# Side-chain preferences at the interface of a nanobody and a PepSY domain protein

The target is a PepSY domain-containing protein from Cyanophyceae, possibly a single domain of it. The site comprises a helical face and neighbouring strands and loops rich in acidic residues.

Target sequence: MDLIRQFSYFLVGIVLMEMTFTAAIARGNDRDVTPQEQQRIVQTLNAMGCRSFDDAEYDIDKRRFEIDDAVCADGREYEIYLNSDYQVIKKEPED

Starting nanobody: QVQLVESGGGLVQPGRSLRLSCAASGYIFSFYKMAWYRQAPGKQRELVASIYSNGITKYADSVKGRFTISRDNGKNTVYLQMNSLKPEDTAVYYCNVRKEKYWGQGTQVTVSS

Modelled complex:
Amino acid sequence: MDLIRQFSYFLVGIVLMEMTFTAAIARGNDRDVTPQEQQRIVQTLNAMGCRSFDDAEYDIDKRRFEIDDAVCADGREYEIYLNSDYQVIKKEPED
Amino acid sequence: QVQLVESGGGLVQPGRSLRLSCAASGYIFSFYKMAWYRQAPGKQRELVASIYSNGITKYADSVKGRFTISRDNGKNTVYLQMNSLKPEDTAVYYCNVRKEKYWGQGTQVTVSS
């Protein structure tokens, strides 16, 4: 009679499912920008003709700033990436 | 560090107007998009209107022509002028900045006879 062994397999399976749910939380690898970083980002965006954005964060793994929904002189929205020296790496239209 | 405080809600009859305000502090308001969301009981929170610092606005279809979003960067304040109110506009209205990161506590709008 192996009912105890069957319960052990069910308990292990449940724990594994819960661990897979928590793995999605580890995808958050951004930190908030500091007030000083925010000023530098704004200066850079103004110099390239972008006057507004929805959010700015720092991606720790990629060592770059990510600016969402930046609105530039053509009235379009862009995702903009800056390196740690505040140089534009990439400017992609947002859909 | 960021605080958003909504005000201006209330109970009004259909066809009337309300003006909502959201005062922001601890934040450089003038460069960020700001938005109004609403949530009726038992429903998902939905976008009502958004405004960029350069004056570009977007509206939900259900409020176009009736609601106007505006901002005063000197006062760190965003407004929602709500005209021709209908019972289906009844909800808690939330101010939002930085996508989904910062929310006010909400202000109740009730449109009922």

All structures and outcomes are computational predictions, untested by experiment. Numbering is sequential along each chain, without an antibody scheme, and residues belong to the nanobody unless assigned to the target.

## CDR1 and CDR2 along the target strand

The F31H/S53Q variant is predicted to bind worse than the starting design. Originally, F31 in CDR1 rests against target V42 and F53, while S53 in CDR2 hydrogen-bonds to target S52 and the backbone of target R51. The candidate cannot be placed reliably, and neither mutation can be blamed separately.

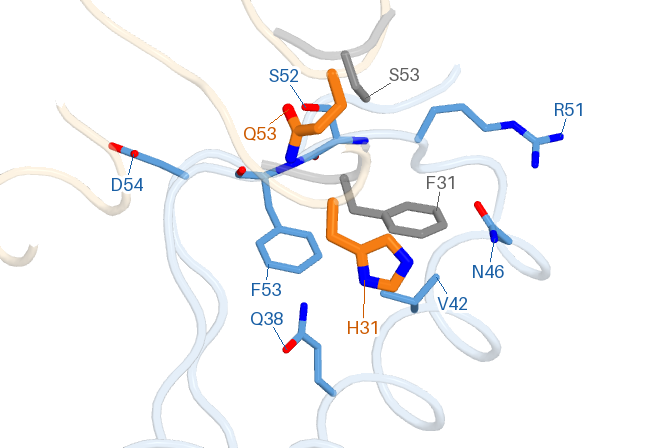
F31H/S53Q laid onto the earlier pose near target V42, R51, S52 and F53, with old side chains gray, new ones orange and target residues blue. The close-ups each come from a single predicted structure, whose polar contacts are dashed; the discussion ignores those that don't recur across predictions.

Once K33L is made in CDR1, the modelled interaction is about as strong as before. Leucine gives up the salt bridge to target D54 but keeps the packing there and the backbone hydrogen bond to target F53. The charge appears dispensable, perhaps offset by a new hydrogen bond from Y32 to target Q38. The starting design remains the current lead.

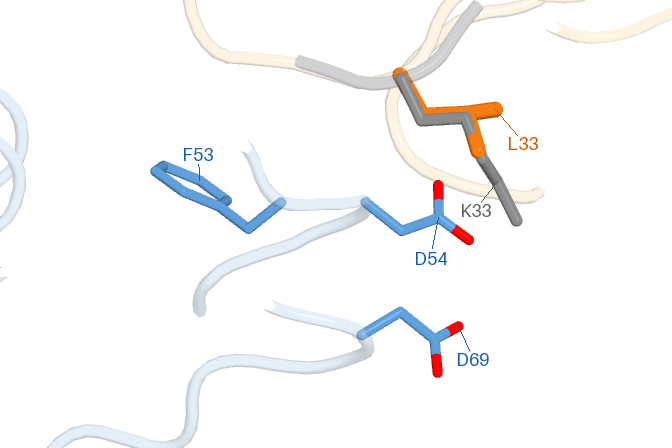
K33L beside target F53, D54 and D69.

With N54V in the sequence, affinity is expected to be higher. The CDR2 asparagine only grazes the surface, whereas valine settles against target R51 and S52, and Y52 gains contact with target F53. A compact nonpolar group seems to fit better, and this candidate becomes the current lead.

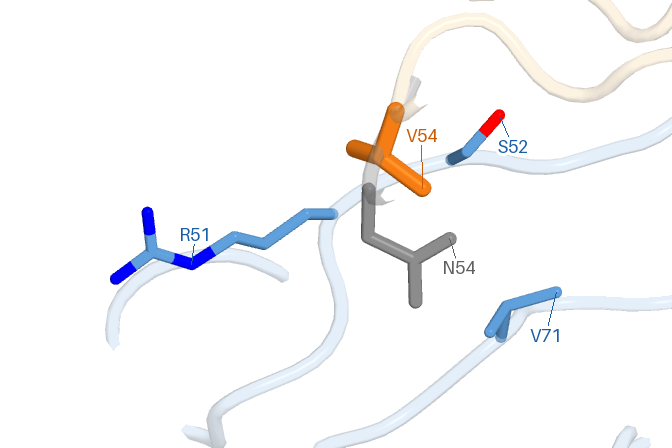
N54V with target R51, S52 and V71.

Following Y32G, the complex is predicted to be less stable. The CDR1 tyrosine lies across target F53, D54 and D55, and glycine leaves almost no contact. Lost packing and a more flexible loop are both plausible causes.

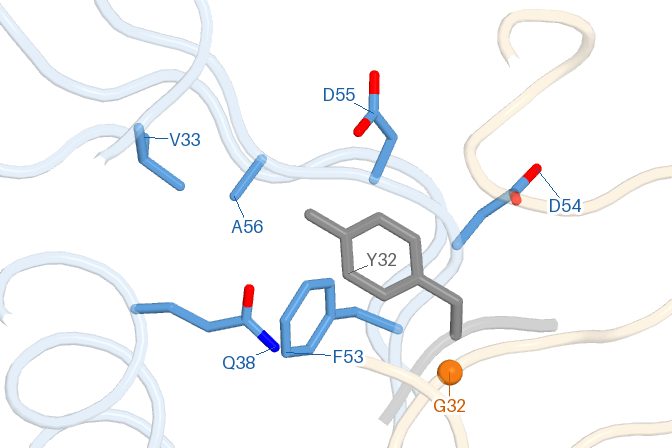
Y32G near target Q38, F53, D54 and D55.

## CDR3 and the acidic patch

Per the model, K101D/Y102D probably impairs recognition severely. In the current lead, K101 forms salt bridges with target D55 and E57, while Y102 is peripheral. No reliable pose emerges for the candidate. Repulsion between the added carboxylates and the acidic patch is a likely cause, although the mutations are not separated.

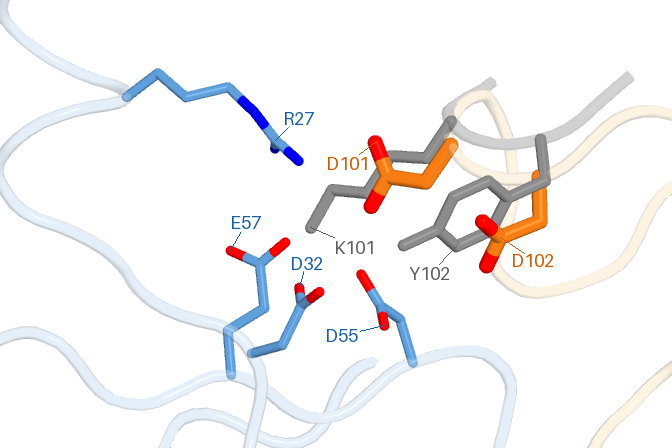
K101D/Y102D with target R27, D32, D55 and E57.

Relative to the current lead, R98N is computed to bind worse. Arginine forms salt bridges with target D32, D55 and E57, whereas the shorter, neutral asparagine hardly reaches the surface. K101 also loses its bridge to target D55, so the cost may partly reflect disturbed neighbours.

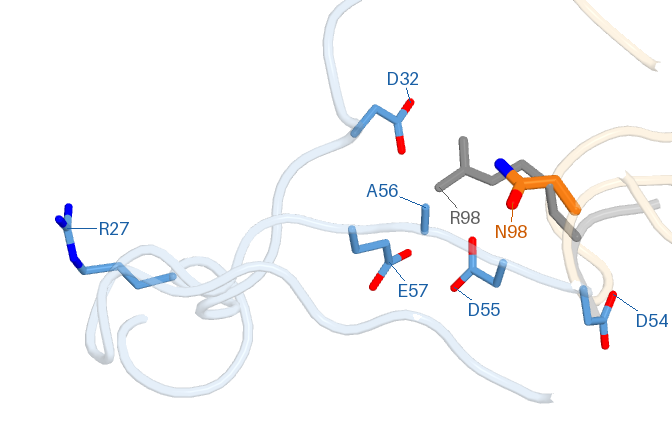
R98N facing target D32, D55 and E57.

## The helical face and adjoining strands

The F31M variant is predicted to bind about as well as the current lead. Methionine preserves the backbone hydrogen bonds and the packing against target V42 and F53, and also reaches target N46 and R51. A flexible hydrophobic chain seems adequate in this background, but the mutation is not retained.

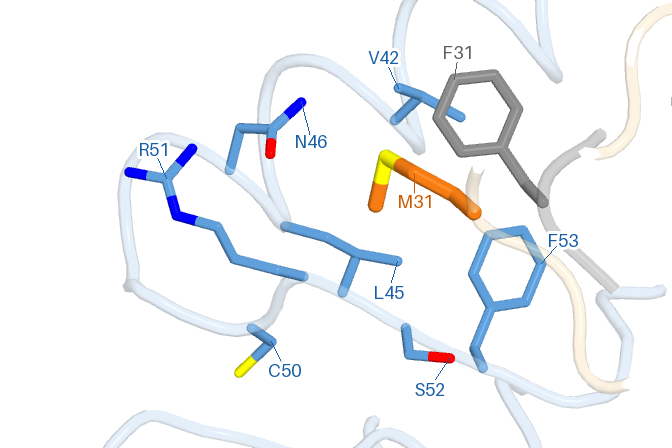
F31M among target V42, N46, R51 and F53.

Once Y27M is made in CDR1, the modelled interaction is greatly strengthened. Tyrosine leans on target Q38, which methionine scarcely touches. However, I28 now meets target V42 and V54 meets target V71, although Y32 loses contact with target D55 and K58 its salt bridge to target E77. Removing the ring may let the loop sit closer to the helix. This candidate, carrying Y27M/N54V, becomes the current lead.

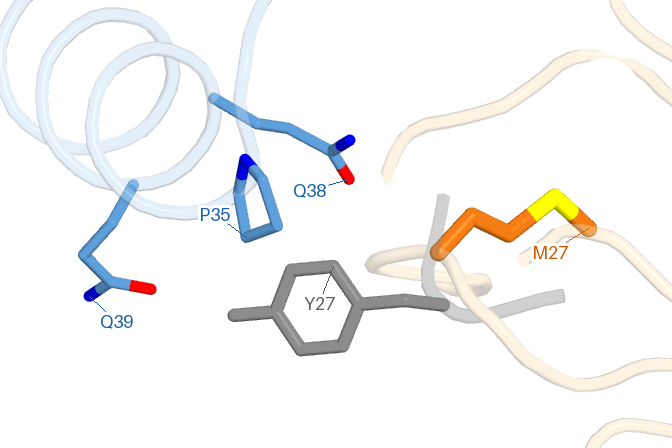
Y27M beside target P35, Q38 and Q39.

With M27Y/Y52R in the sequence, affinity is expected to be lower. The restored tyrosine contacts target V33, P35 and Q38, while I28 loses its packing against the helix. In CDR2, arginine exchanges broad aromatic contact for polar interactions, including salt bridges to target D54 and E77. Either the reversion or this exchange could contribute.

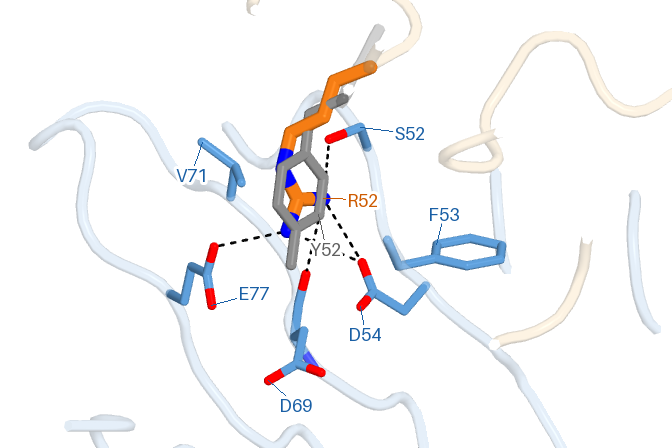
Y52R with target S52, D54, D69, V71 and E77.

Following F31M, now in the Y27M background, the complex is predicted to be far less stable. Methionine keeps the backbone hydrogen bonds and trades target N46 for target L45, while I28 loses target V42. The previously neutral mutation may therefore undo packing gained with Y27M, though these modest shifts hardly explain so large a drop.

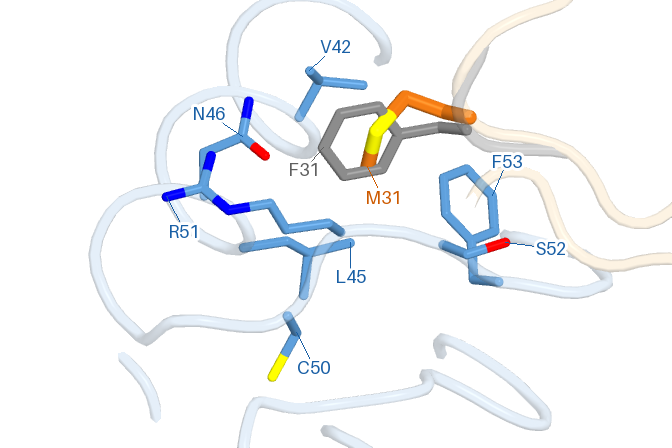
F31M near target V42, L45, N46 and F53.

Per the model, I28H probably weakens recognition greatly. Isoleucine nestles against target Q38, Q39 and V42, and its backbone hydrogen-bonds to target Q38. The flat, more polar histidine keeps only a glancing contact, suggesting a poor match to this helical surface. Polar contacts gained elsewhere do not compensate.

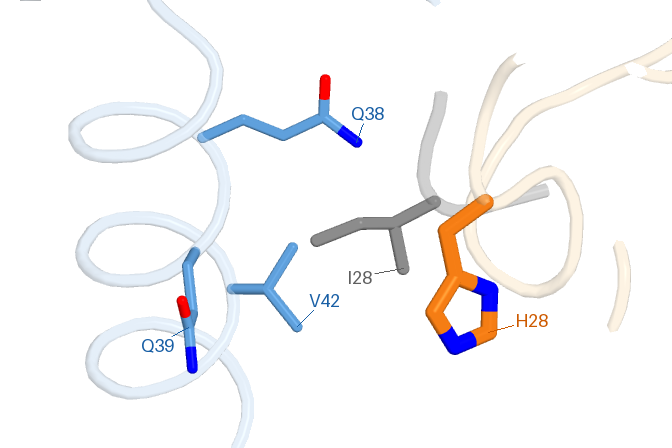
I28H with target Q38, Q39 and V42.

## Across the acidic patch, strands and helix

Compared with the current lead, R98F is computed to bind far worse. The salt bridges from this position to target D32 and D55 disappear, and the ring makes little contact in return. A bulky nonpolar group is probably difficult to accommodate among these carboxylates.

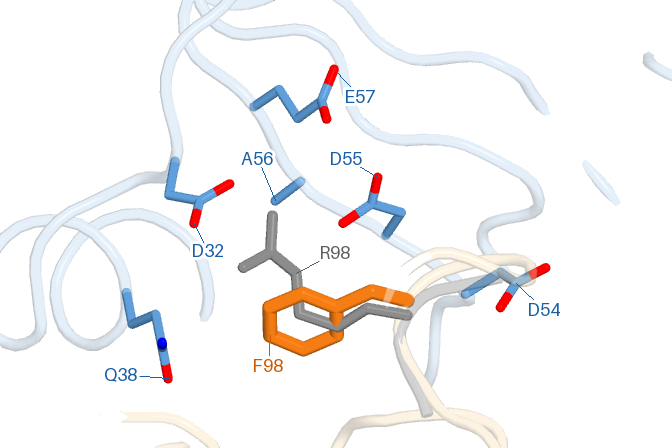
R98F near target D32, D54 and D55.

The V54K variant is predicted to bind much more weakly. Valine covers target R51, S52 and V71, whereas lysine merely brushes target R51, whose like charge may repel it. The backbones of F31 and S53 also lose their hydrogen bonds to target S52.

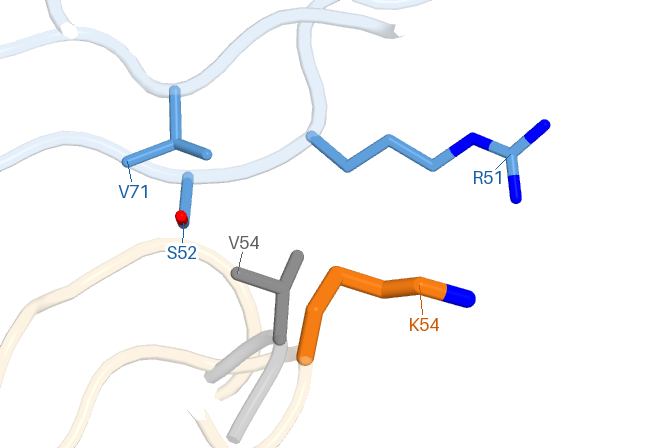
V54K beside target R51, S52 and V71.

Once I28R/R98H is made, the modelled interaction is severely undermined. R28 largely lets go of the helix, and H98 offers a hydrogen bond to target D55 in place of salt bridges. The change at position 28 resembles that with I28H, but its share of the cost is unresolved.

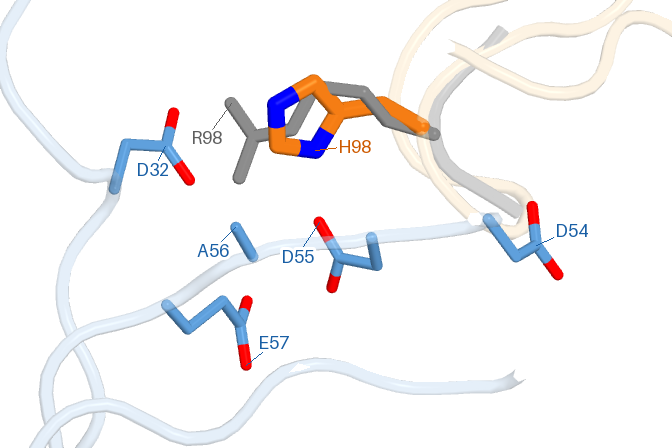
R98H with target D32, D55 and E57.

With I28L/F31I in the sequence, affinity is expected to fall. L28 only skims target Q38, while I31 keeps its backbone hydrogen bonds and contact with target F53 but loses target V42, N46 and R51. Both replacements are hydrophobic, which suggests that shape and reach also matter.

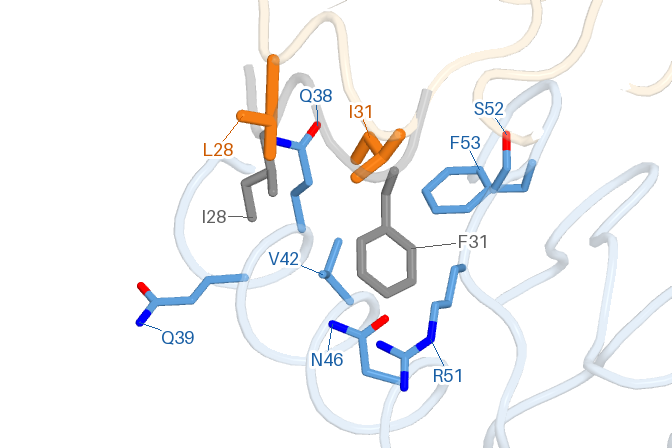
I28L/F31I facing target Q38, V42, N46 and F53.

Following Y52F/R98A, the complex is predicted to be more stable. F52 keeps the tyrosine's packing without its hydrogen bond to target E77. A98 makes little contact, and K101 gains a salt bridge to target D32. That bridge also appears with R98F, so the contacts do not explain the gain, and neither mutation can be credited alone. Arginine is evidently not essential here, perhaps because alanine is small enough to avoid obstruction. This candidate becomes the current lead.

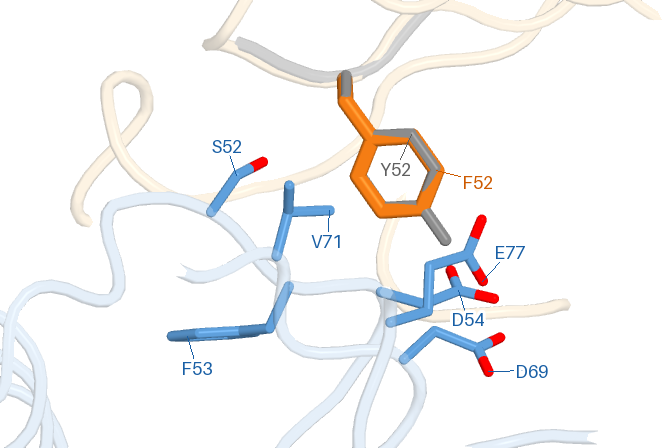
Y52F among target S52, F53, D69, V71 and E77.

Per the model, S30W probably impairs recognition. The CDR1 serine is almost free of the target, whereas tryptophan reaches target V42. Meanwhile, target S52 loses its hydrogen bonds to the backbones of F31 and S53 and its packing with F52. The large ring may shift the loops along the strand, and the mutation is not retained.

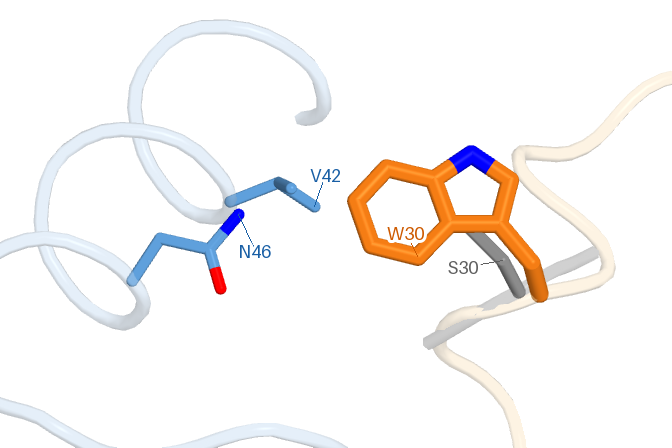
S30W beside target V42 and N46.

## The interface as a whole

The best design carries Y27M/Y52F/N54V/R98A. Its interface is modelled with confidence, and it is predicted to bind far better than the starting nanobody.

Final sequence: QVQLVESGGGLVQPGRSLRLSCAASGMIFSFYKMAWYRQAPGKQRELVASIFSVGITKYADSVKGRFTISRDNGKNTVYLQMNSLKPEDTAVYYCNVAKEKYWGQGTQVTVSS

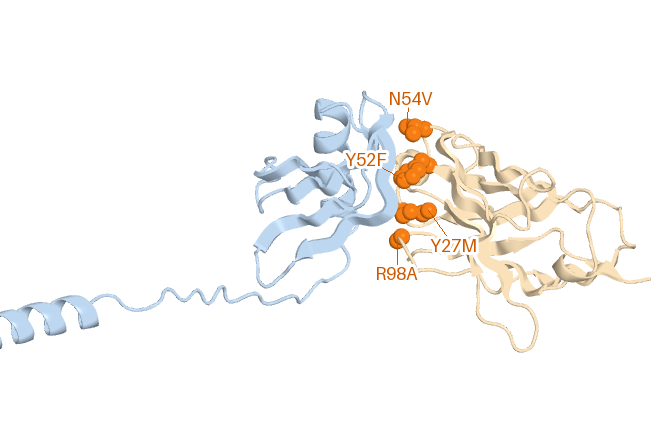
The final complex, with the target pale blue, the nanobody pale orange and the Y27M/Y52F/N54V/R98A side chains as orange spheres.

The predictions favor a binder that engages the helix, strands and acidic patch together. At the helix, they favor I28 and F31 packed against target V42, with methionine rather than tyrosine at position 27. Along the strands, they favor aromatic rings at 32 and 52, a compact nonpolar residue at 54, and intact hydrogen bonds from F31, K33 and S53 to target residues 51 to 53. At the acidic patch, K99 pairs with target D68, and K101 with target D32, D55 and E57. Position 98 accepts arginine or, at least alongside F52, alanine.

The predictions disfavor paired acidic residues at 101 and 102, asparagine or phenylalanine at 98, lysine at 54, glycine at 32 and tryptophan at 30. They also caution against replacing I28 or F31, even with other hydrophobic residues, once both are seated against the helix.